# Pairing a minibinder with a strand of a glutamine amidotransferase domain

An exposed β-strand offers backbone hydrogen bonds that almost any sequence could supply. The chemical problem is to hold a partner strand in register while its side chains fit the surrounding surface. Here the target was a glutamine amidotransferase type-2 domain-containing protein from Sulfuracidifex, and the binder was a 79-residue minibinder. All structures and binding effects were computed, not measured.

Target sequence: MCRMLAYFGSSSRRLNELISCLKLSSEKDPLNGASHDSGWGYVLIKKDSISYYRSGKPIFKETIPVFLDDEDMIAIFHARKATTGLVGSQFSHPYMETNESGTHFFAHNGTINKRRLAQKMGIEDQGFVDSELAFKYLINTGDIETLKDYTETALNLFYVKIDRYTQEAELRYLNYVAPHHDRPYYHLYIDTSDGIAVYSSSLAYLCKDLSRERVGKGFNSIGKIKVNNSEREIAV

Starting binder: MIKIIKIEIKPDEVTITLKGKKKKLKIKIILKENGPPIIIIRDADGEESSLTMFFPTKERLEKEYEEILKQIEEEEKKE

Co-folded model of the target and the binder:
């Protein structure tokens, strides 16, 4: 299981602290001793830019290629631990896809039964990673509750949709843990002291100023940012 | 010191290959009529990483490109 964080706020200092905690938690997870060393990625959404990064290298072995100023931001960072040994930037979260309703970003911690989900979708399993298939299902149907039925360990999500028409980017989270896996390792915590941060539980065991308050149930919005867009370029 | 070692020009995109002491980067700039201005930066030495940035205008991309070059130079100094 991987480690991840999401942020909605304007504090570059807070986001840098969260990223540092993610790096430390990924090198040696305080809850189980694991190393989350199979790649990482982020999406950072501001009014005037969207930055999307994926790497096959461990997050704790890289300098973070991100520029942070004190401005309104939506961010998702994800550090991956592979179970199959496949590593490369194409396997790192978040995933991105653009469709008729907008541009979507998706980061997932946990395991989905991709065989059953592919059957539900009426498609052959063409070598998709389980999280990738869950992403495609979500953006095509909007049906988060059905994904819970195909969850083997957890359906922990950070999700951003940039609406094609309004250009609003909205950040949501889900903390759904399957029966028998409901332990601190599978929880997401929330801290609202400086913007809104939602993160894998491990971060709060290494960073003392982070809350250990578990997030509420449901697929909840954390916040929204209006993104400047080149609508004229699309309409031309 | 980082040097430009290749420039590839297509109708809607320019690819610039940069080489430093230890790393080689490709910067792709995409300016299509029907899409946002895009910068893509990739590690060209076989270690897979990719940064993609989307901008509302060409002018905004050009400003950010200048900042990206500054950061690349600063990272080269640390090495």
């Amino acid at each position: 299981m991987c480690r991840m964080l999401a942020y909605f706020g304007s504090s570059s200092r807070r986001l840098n602290e969260l990223i540092s905690c993610l790096k430390l938690s990924s090198e040696k997870d305080p809850l189980n001793g694991a190393s989350h060393d199979s790649g990482w990625g982020y999406v950072l959404i501001k009014k005037d830019s969207i930055s999307y990064y994926r790497s096959g290298k461990p997050i704790f072995k890289e300098t973070i290629p991100v520029f942070l100023d004190d401005e309104d931001m939506i961010a998702i960072f994800h550090a991956r631990k592979a179970t199959t040994g496949l590593v490369g930037s194409q396997f790192s979260h978040p995933y991105m896809e653009t469709n008729e309703s907008g541009t979507h970003f998706f980061a997932h911690n946990g395991t989905i039964n991709k065989r059953r989900l592919a059957q539900k979708m009426g498609i052959e399993d063409q070598g998709f990673v389980d999280s990738e298939l869950a992403f495609k299902y979500l953006i095509n149907t909007g049906d988060i509750e059905t994904l819970k039925d195909y969850t083997e360990t957890a359906l922990n999500l950070f999700y951003v949709k940039i609406d094609r028409y309004t250009q609003e980017a909205e950040l949501r989270y889900l903390n759904y843990v399957a029966p028998h896996h409901d332990r601190p390792y599978y929880h997401l915590y929330i801290d609202t002291s400086d913007g809104i941060a939602v993160y894998s539980s491990s971060l709060a065991y290494l960073c003392k100023d982070l809350s250990r308050e578990r997030v509420g149930k449901g697929f909840n919005s954390i916040g929204k940012i209006k993104v400047n867009n080149s609508e004229r370029e699309i309409a031309v | 010191m980082i040097k430009i070692i290749k420039i590839e020009i297509k109708p809607d995109e320019v690819t610039i290959t940069l080489k430093g002491k230890k790393k080689k980067l490709k910067i792709k700039i995409i300016l299509k009529e029907n899409g946002p201005p895009i910068i893509i930066i990739r590690d060209a030495d076989g270690e897979e990483s990719s940064l993609t940035m989307f901008f509302p205008t060409k002018e905004r991309l050009e400003k950010e490109y200048e900042e990206i070059l500054k950061q690349i130079e600063e990272e080269e100094k640390k090495e």

In the starting model, binder residues 48 to 56, comprising the fifth strand and adjoining loops, ran antiparallel to target residues 48 to 56. Each mutant carried swaps in the binder and was compared with its parent, the best design so far.

## L to E at position 18 and Q to E at position 71

Against the parent, the E18/E71 mutant lost heavily on predicted binding. Neither L18, in the binder's second strand, nor Q71, in its helix, had steadily touched the target, yet the mutant could not be placed reliably. The new charges may have disturbed the binder's own fold.

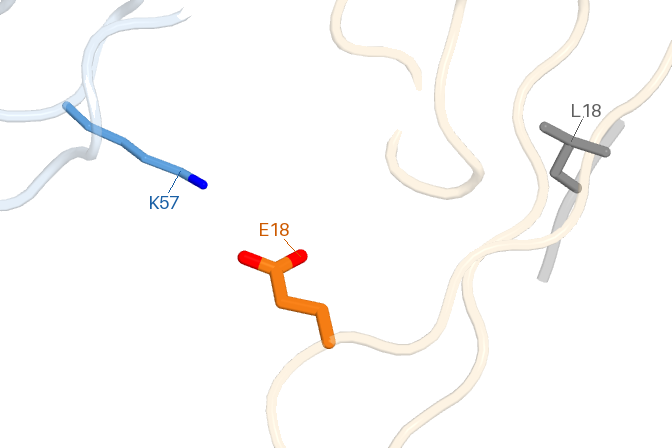
L to E at position 18 is overlaid on the parent's pose near target K57, with the old side chain gray, the new one orange and the target blue. Each close-up shows one of several predicted models, with close polar atoms joined by dashes; only those that persist from model to model count as bonds in the text.

## P to E at position 37 and F to N at position 55

Introducing E37 and N55 left the modelled hold looser. Binder loop position 37 made no steady contact in either form. Binder F55 had rested against target S49, whereas the smaller, polar asparagine hydrogen-bonded to the backbone of target S230 and engaged R232. The binder shifted, gaining a salt bridge from its E33 to target R164 but losing packing at its M53 and P56. The new contacts apparently did not repay those losses.

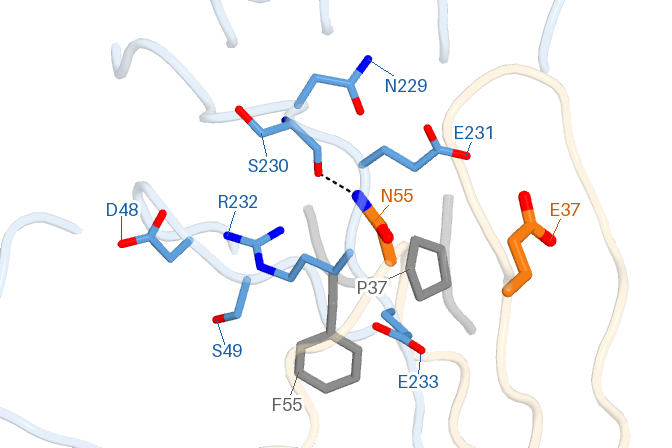
F to N at position 55 and P to E at position 37 appear with target S49, S230 and R232.

## S to L at position 49 and M to Y at position 53

Next to the parent, the L49/Y53 mutant was predicted to bind far worse. Binder S49 had lain against target Y53 and S55, and binder M53 against target S51. With both enlarged, no dependable complex emerged, suggesting crowding at one or both sites.

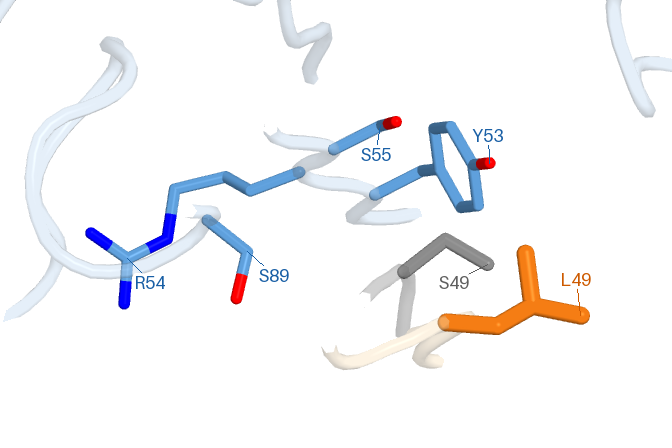
S to L at position 49 is shown with target Y53, R54, S55 and S89.

## M to S at position 53 and T to D at position 57

The S53/D57 mutant lost by a wide margin on computed binding, and its placement was uncertain. Serine may have been too short to replace binder M53 against target S51. However, the charge added at loop position 57, previously without a steady partner, could also have mattered.

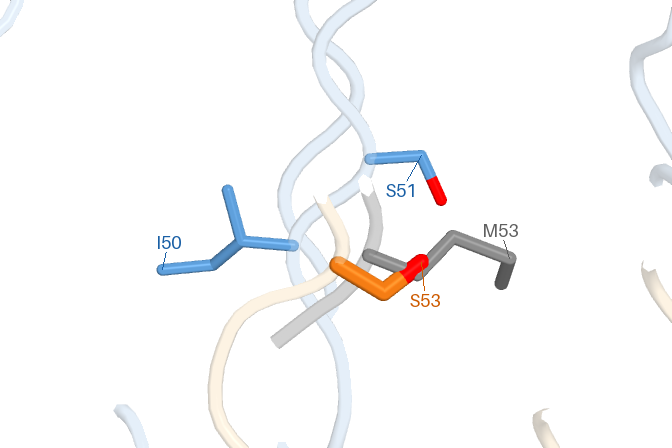
M to S at position 53 is shown beside target I50 and S51.

## F to M at position 55

Methionine at 55 left the predicted hold far looser. The binder's phenylalanine had covered target S49, and without it no convincing pose was found. Since both methionine and asparagine appeared in poorer mutants, this position may have needed a flat, rigid ring.

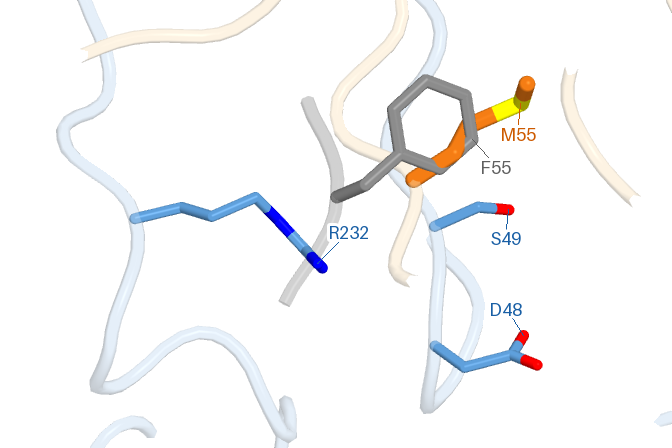
F to M at position 55 appears with target D48, S49 and R232.

## N to Y at position 34 and Q to R at position 71

The Y34/R71 mutant was expected to bind far worse than the parent. Binder loop residue N34 had only grazed target E233, and binder Q71 had lacked a steady partner. These sparse contacts did not explain why the mutant had no reliable placement.

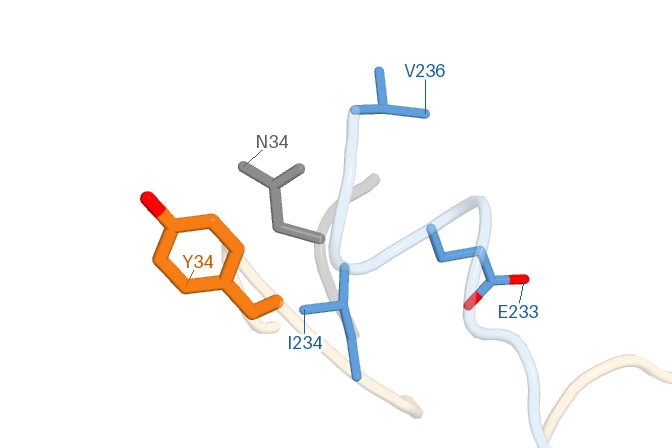
N to Y at position 34 is overlaid on the parent's pose near target E233, I234 and V236.

## T to F at position 57

Phenylalanine at 57 lost badly on predicted binding. The binder's threonine had made no lasting target contact, but replacing it left the pose unresolved. A bulky ring may have been hard to accommodate in the loop just beyond the pairing strand.

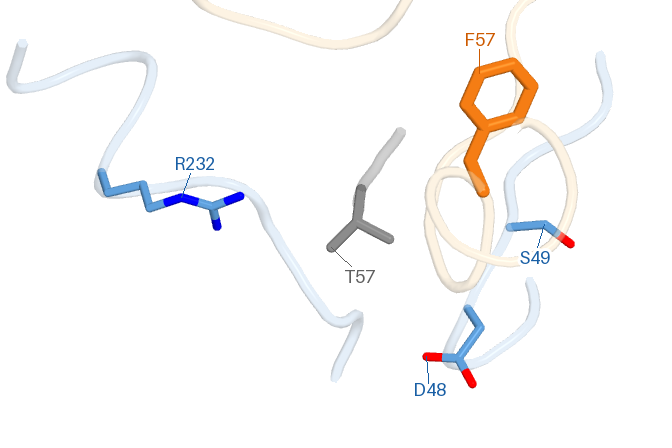
T to F at position 57 is overlaid on the parent's pose near target D48, S49 and R232.

## L to F at position 51

Phenylalanine at 51 left the computed hold much looser. Binder L51 had nestled against target Y53, while the mutant gave no trustworthy arrangement. Both side chains are hydrophobic, so size or shape was the likelier difficulty.

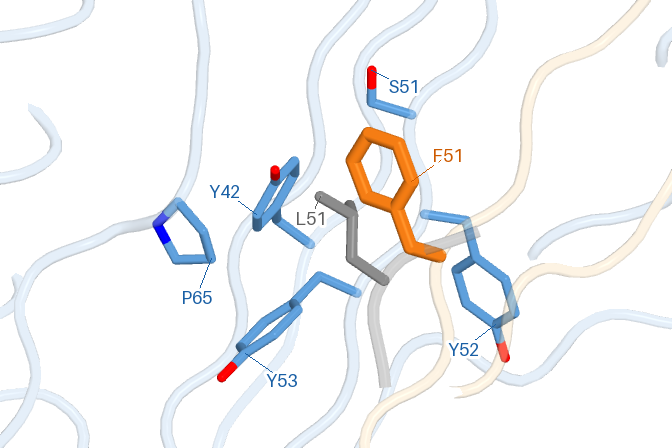
L to F at position 51 is shown with target Y42, Y53 and P65.

## E to Q at position 75

The Q75 mutant was predicted to bind far worse than the parent. Binder helix residue E75 had merely brushed target T63, yet its neutral counterpart left the complex poorly defined. That faint contact did not account for so large an effect.

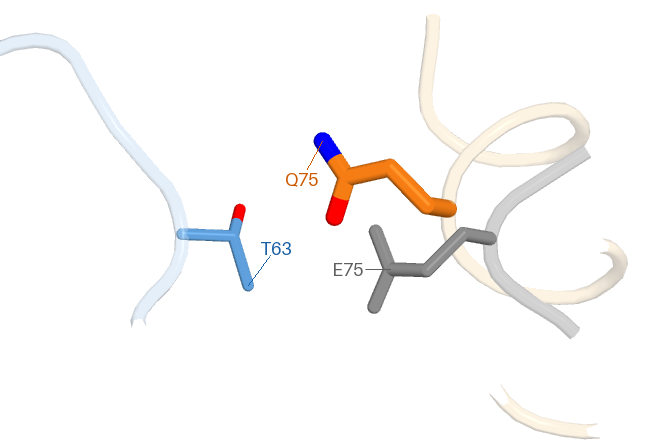
E to Q at position 75 is overlaid on the parent's pose beside target T63.

## T to I at position 52

Isoleucine at 52 won on predicted binding and was carried forward. It kept threonine's backbone hydrogen bond to target Y52 and added packing against target Y52 and V236, while binder F54 gained contact with target I234. Isoleucine retains the β-branching that suits a strand, and its extra hydrocarbon probably matched these neighbors better than a hydroxyl did.

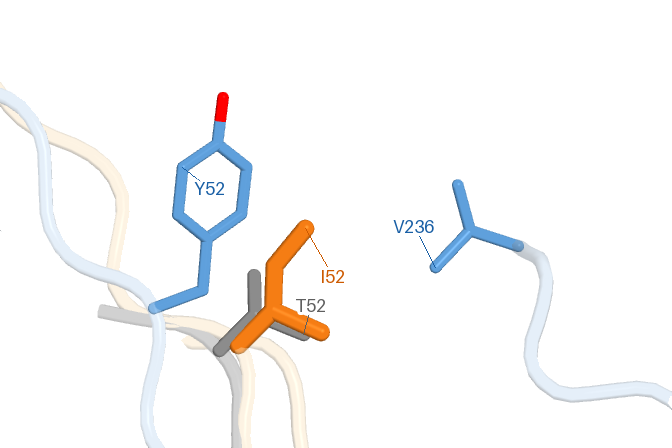
T to I at position 52 appears with target Y52 and V236.

## F to H at position 54

Histidine at 54 left the modelled hold far looser than the new parent's. Binder F54 had paired its backbone with target I50 and lain against target I50, M96, I234 and V236. The mutant had no credible pose, plausibly because a polar imidazole suited this hydrophobic patch poorly.

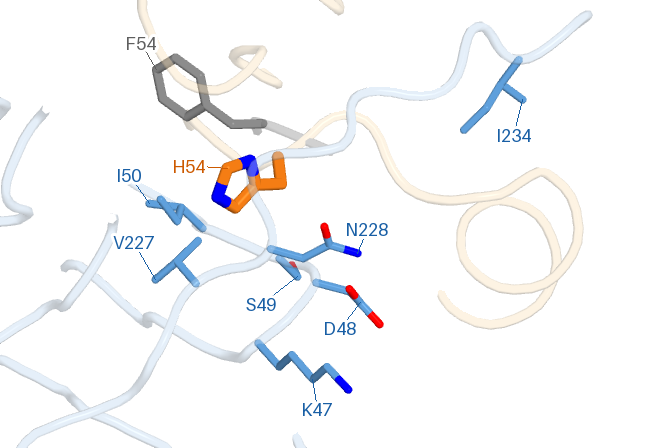
F to H at position 54 is shown with target I50, V227 and I234.

## L to I at position 51 and F to H at position 54

The I51/H54 mutant was computed to bind far worse than the parent. It altered both the binder's contact with target Y53 and its ring beside target I50, and could not be positioned with confidence. Histidine alone had already caused a large loss, so the effect of I51 remained unknown.

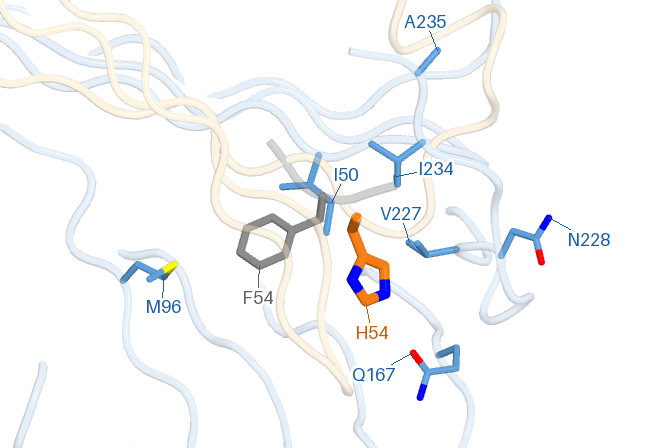
F to H at position 54 appears with target I50, M96 and I234.

## E to D at position 48 and P to S at position 56

The D48/S56 mutant won on predicted binding and became the parent, retaining I52. Binder P56 had leaned on target D48 and N228. Serine stayed against target D48 and added hydrogen bonds to it, including one between backbones. Unlike proline, serine has a backbone NH, which may have helped extend the strand pairing.

At the other end, binder E48 had made a backbone hydrogen bond with target G56 and a salt bridge with K57; the shorter aspartate only skimmed target S89. The binder shifted, bringing its I41 against target F67 and its D43 into a hydrogen bond with target T63. Binder S49 replaced S50 in bonding to the backbone of target R54. Neither swap was tried alone, so neither could be given sole credit.

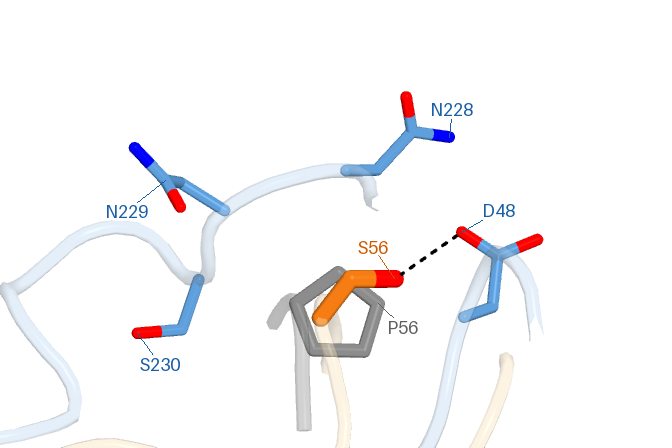
P to S at position 56 is shown with target D48, N228, N229 and S230.

## E to K at position 67

Lysine at 67 left the expected hold about as it was, and was not kept. Where the binder's glutamate had lacked a steady partner, lysine formed a salt bridge with target D69. Binder Q71 also hydrogen-bonded to the backbone of target V66. The cost of displacing water may have offset these polar gains.

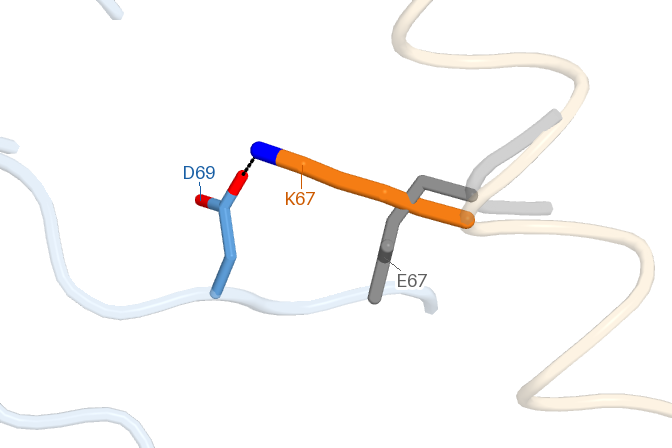
E to K at position 67 appears beside target D69.

## I to S at position 52 and S to F at position 56

Next to the parent, the S52/F56 mutant was predicted to bind far worse. Both positions kept their backbone pairing. Binder F56 spread across target D48 to I50 and V227 to N229, but lacked serine's additional hydrogen bond to target D48. The binder shifted, regaining backbone bonds to target R54 and G56 while its I41 and D43 lost target F67 and T63. Broader local packing apparently did not compensate, though either swap could have caused the decline.

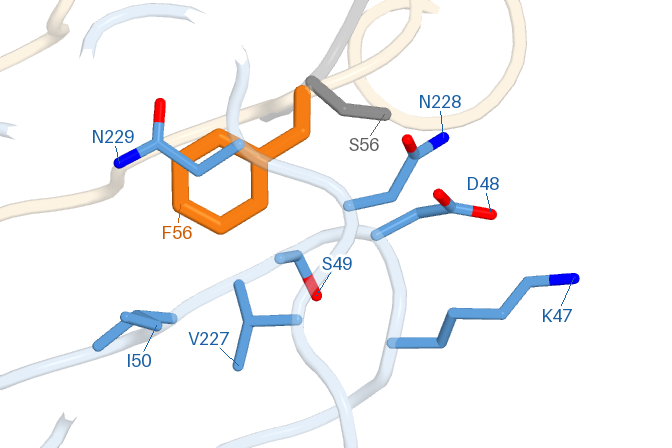
S to F at position 56 is shown with target D48, S49, I50, V227, N228 and N229.

## G to W at position 35 and I to Y at position 52

The W35/Y52 mutant roughly tied on computed binding, so the parent stayed. Binder G35 had scarcely reached target R232, and tryptophan found no steady partner. The new tyrosine preserved the backbone bond to target Y52, which was also isoleucine's only steady contact in this parent. Binder P36 gained packing against target R232 while binder M53 lost target S51, perhaps an even exchange.

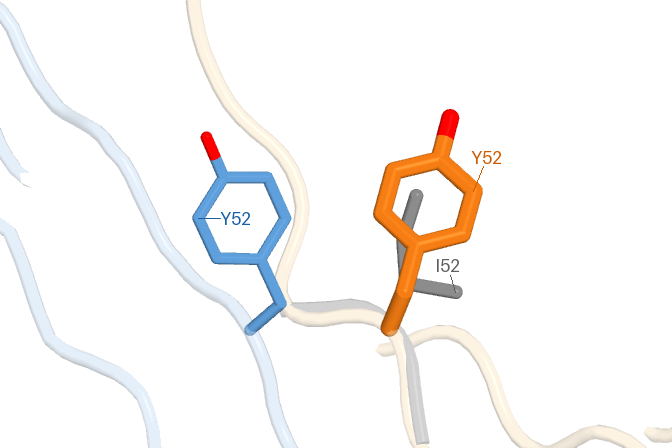
I to Y at position 52 appears beside target Y52.

## The resulting design and the needs of the site

The best design combined E to D at position 48, T to I at position 52 and P to S at position 56. It was predicted to bind far better than the start, with a confidently modelled interface.

Final binder: MIKIIKIEIKPDEVTITLKGKKKKLKIKIILKENGPPIIIIRDADGEDSSLIMFFSTKERLEKEYEEILKQIEEEEKKE

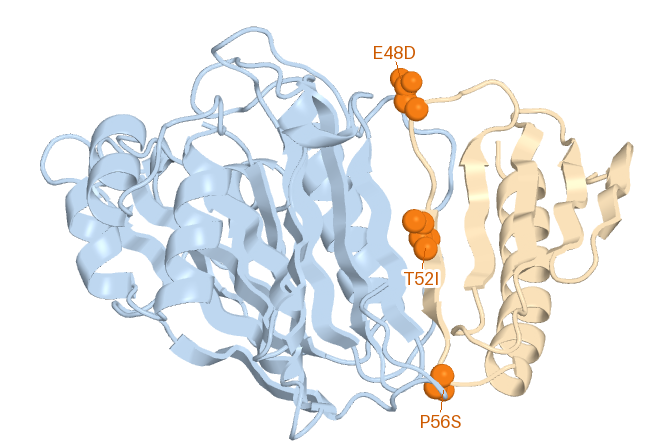
The final complex shows the target in pale blue and the binder in pale orange, with the swapped side chains as orange spheres.

The predictions favored a binder whose positions 52, 54 and 56 paired backbones with target Y52, I50 and D48. Isoleucine improved on threonine at 52, although tyrosine was tolerated alongside W35. Serine at 56, accompanied by aspartate at 48, was preferred to the starting pair. Along the same stretch, the favored binder side chains were a small serine at 49, leucine at 51, methionine at 53 and phenylalanines at 54 and 55, though the evidence for 49 and 53 came only from double swaps.

Beyond the pairing, the final model gathered binder I41, L51, I68, Q71 and I72 around target F67 in a largely hydrophobic cluster. Binder D43 hydrogen-bonded to target T63, binder R60 formed a salt bridge with target D48, and binder E75 lay against target P65.

The predictions argued against phenylalanine at binder position 51 or 57, histidine at 54, methionine at 55 and glutamine at 75. They favored extended backbone pairing with closely fitted hydrophobic side chains, while extra bulk or another salt bridge did not by itself ensure a gain.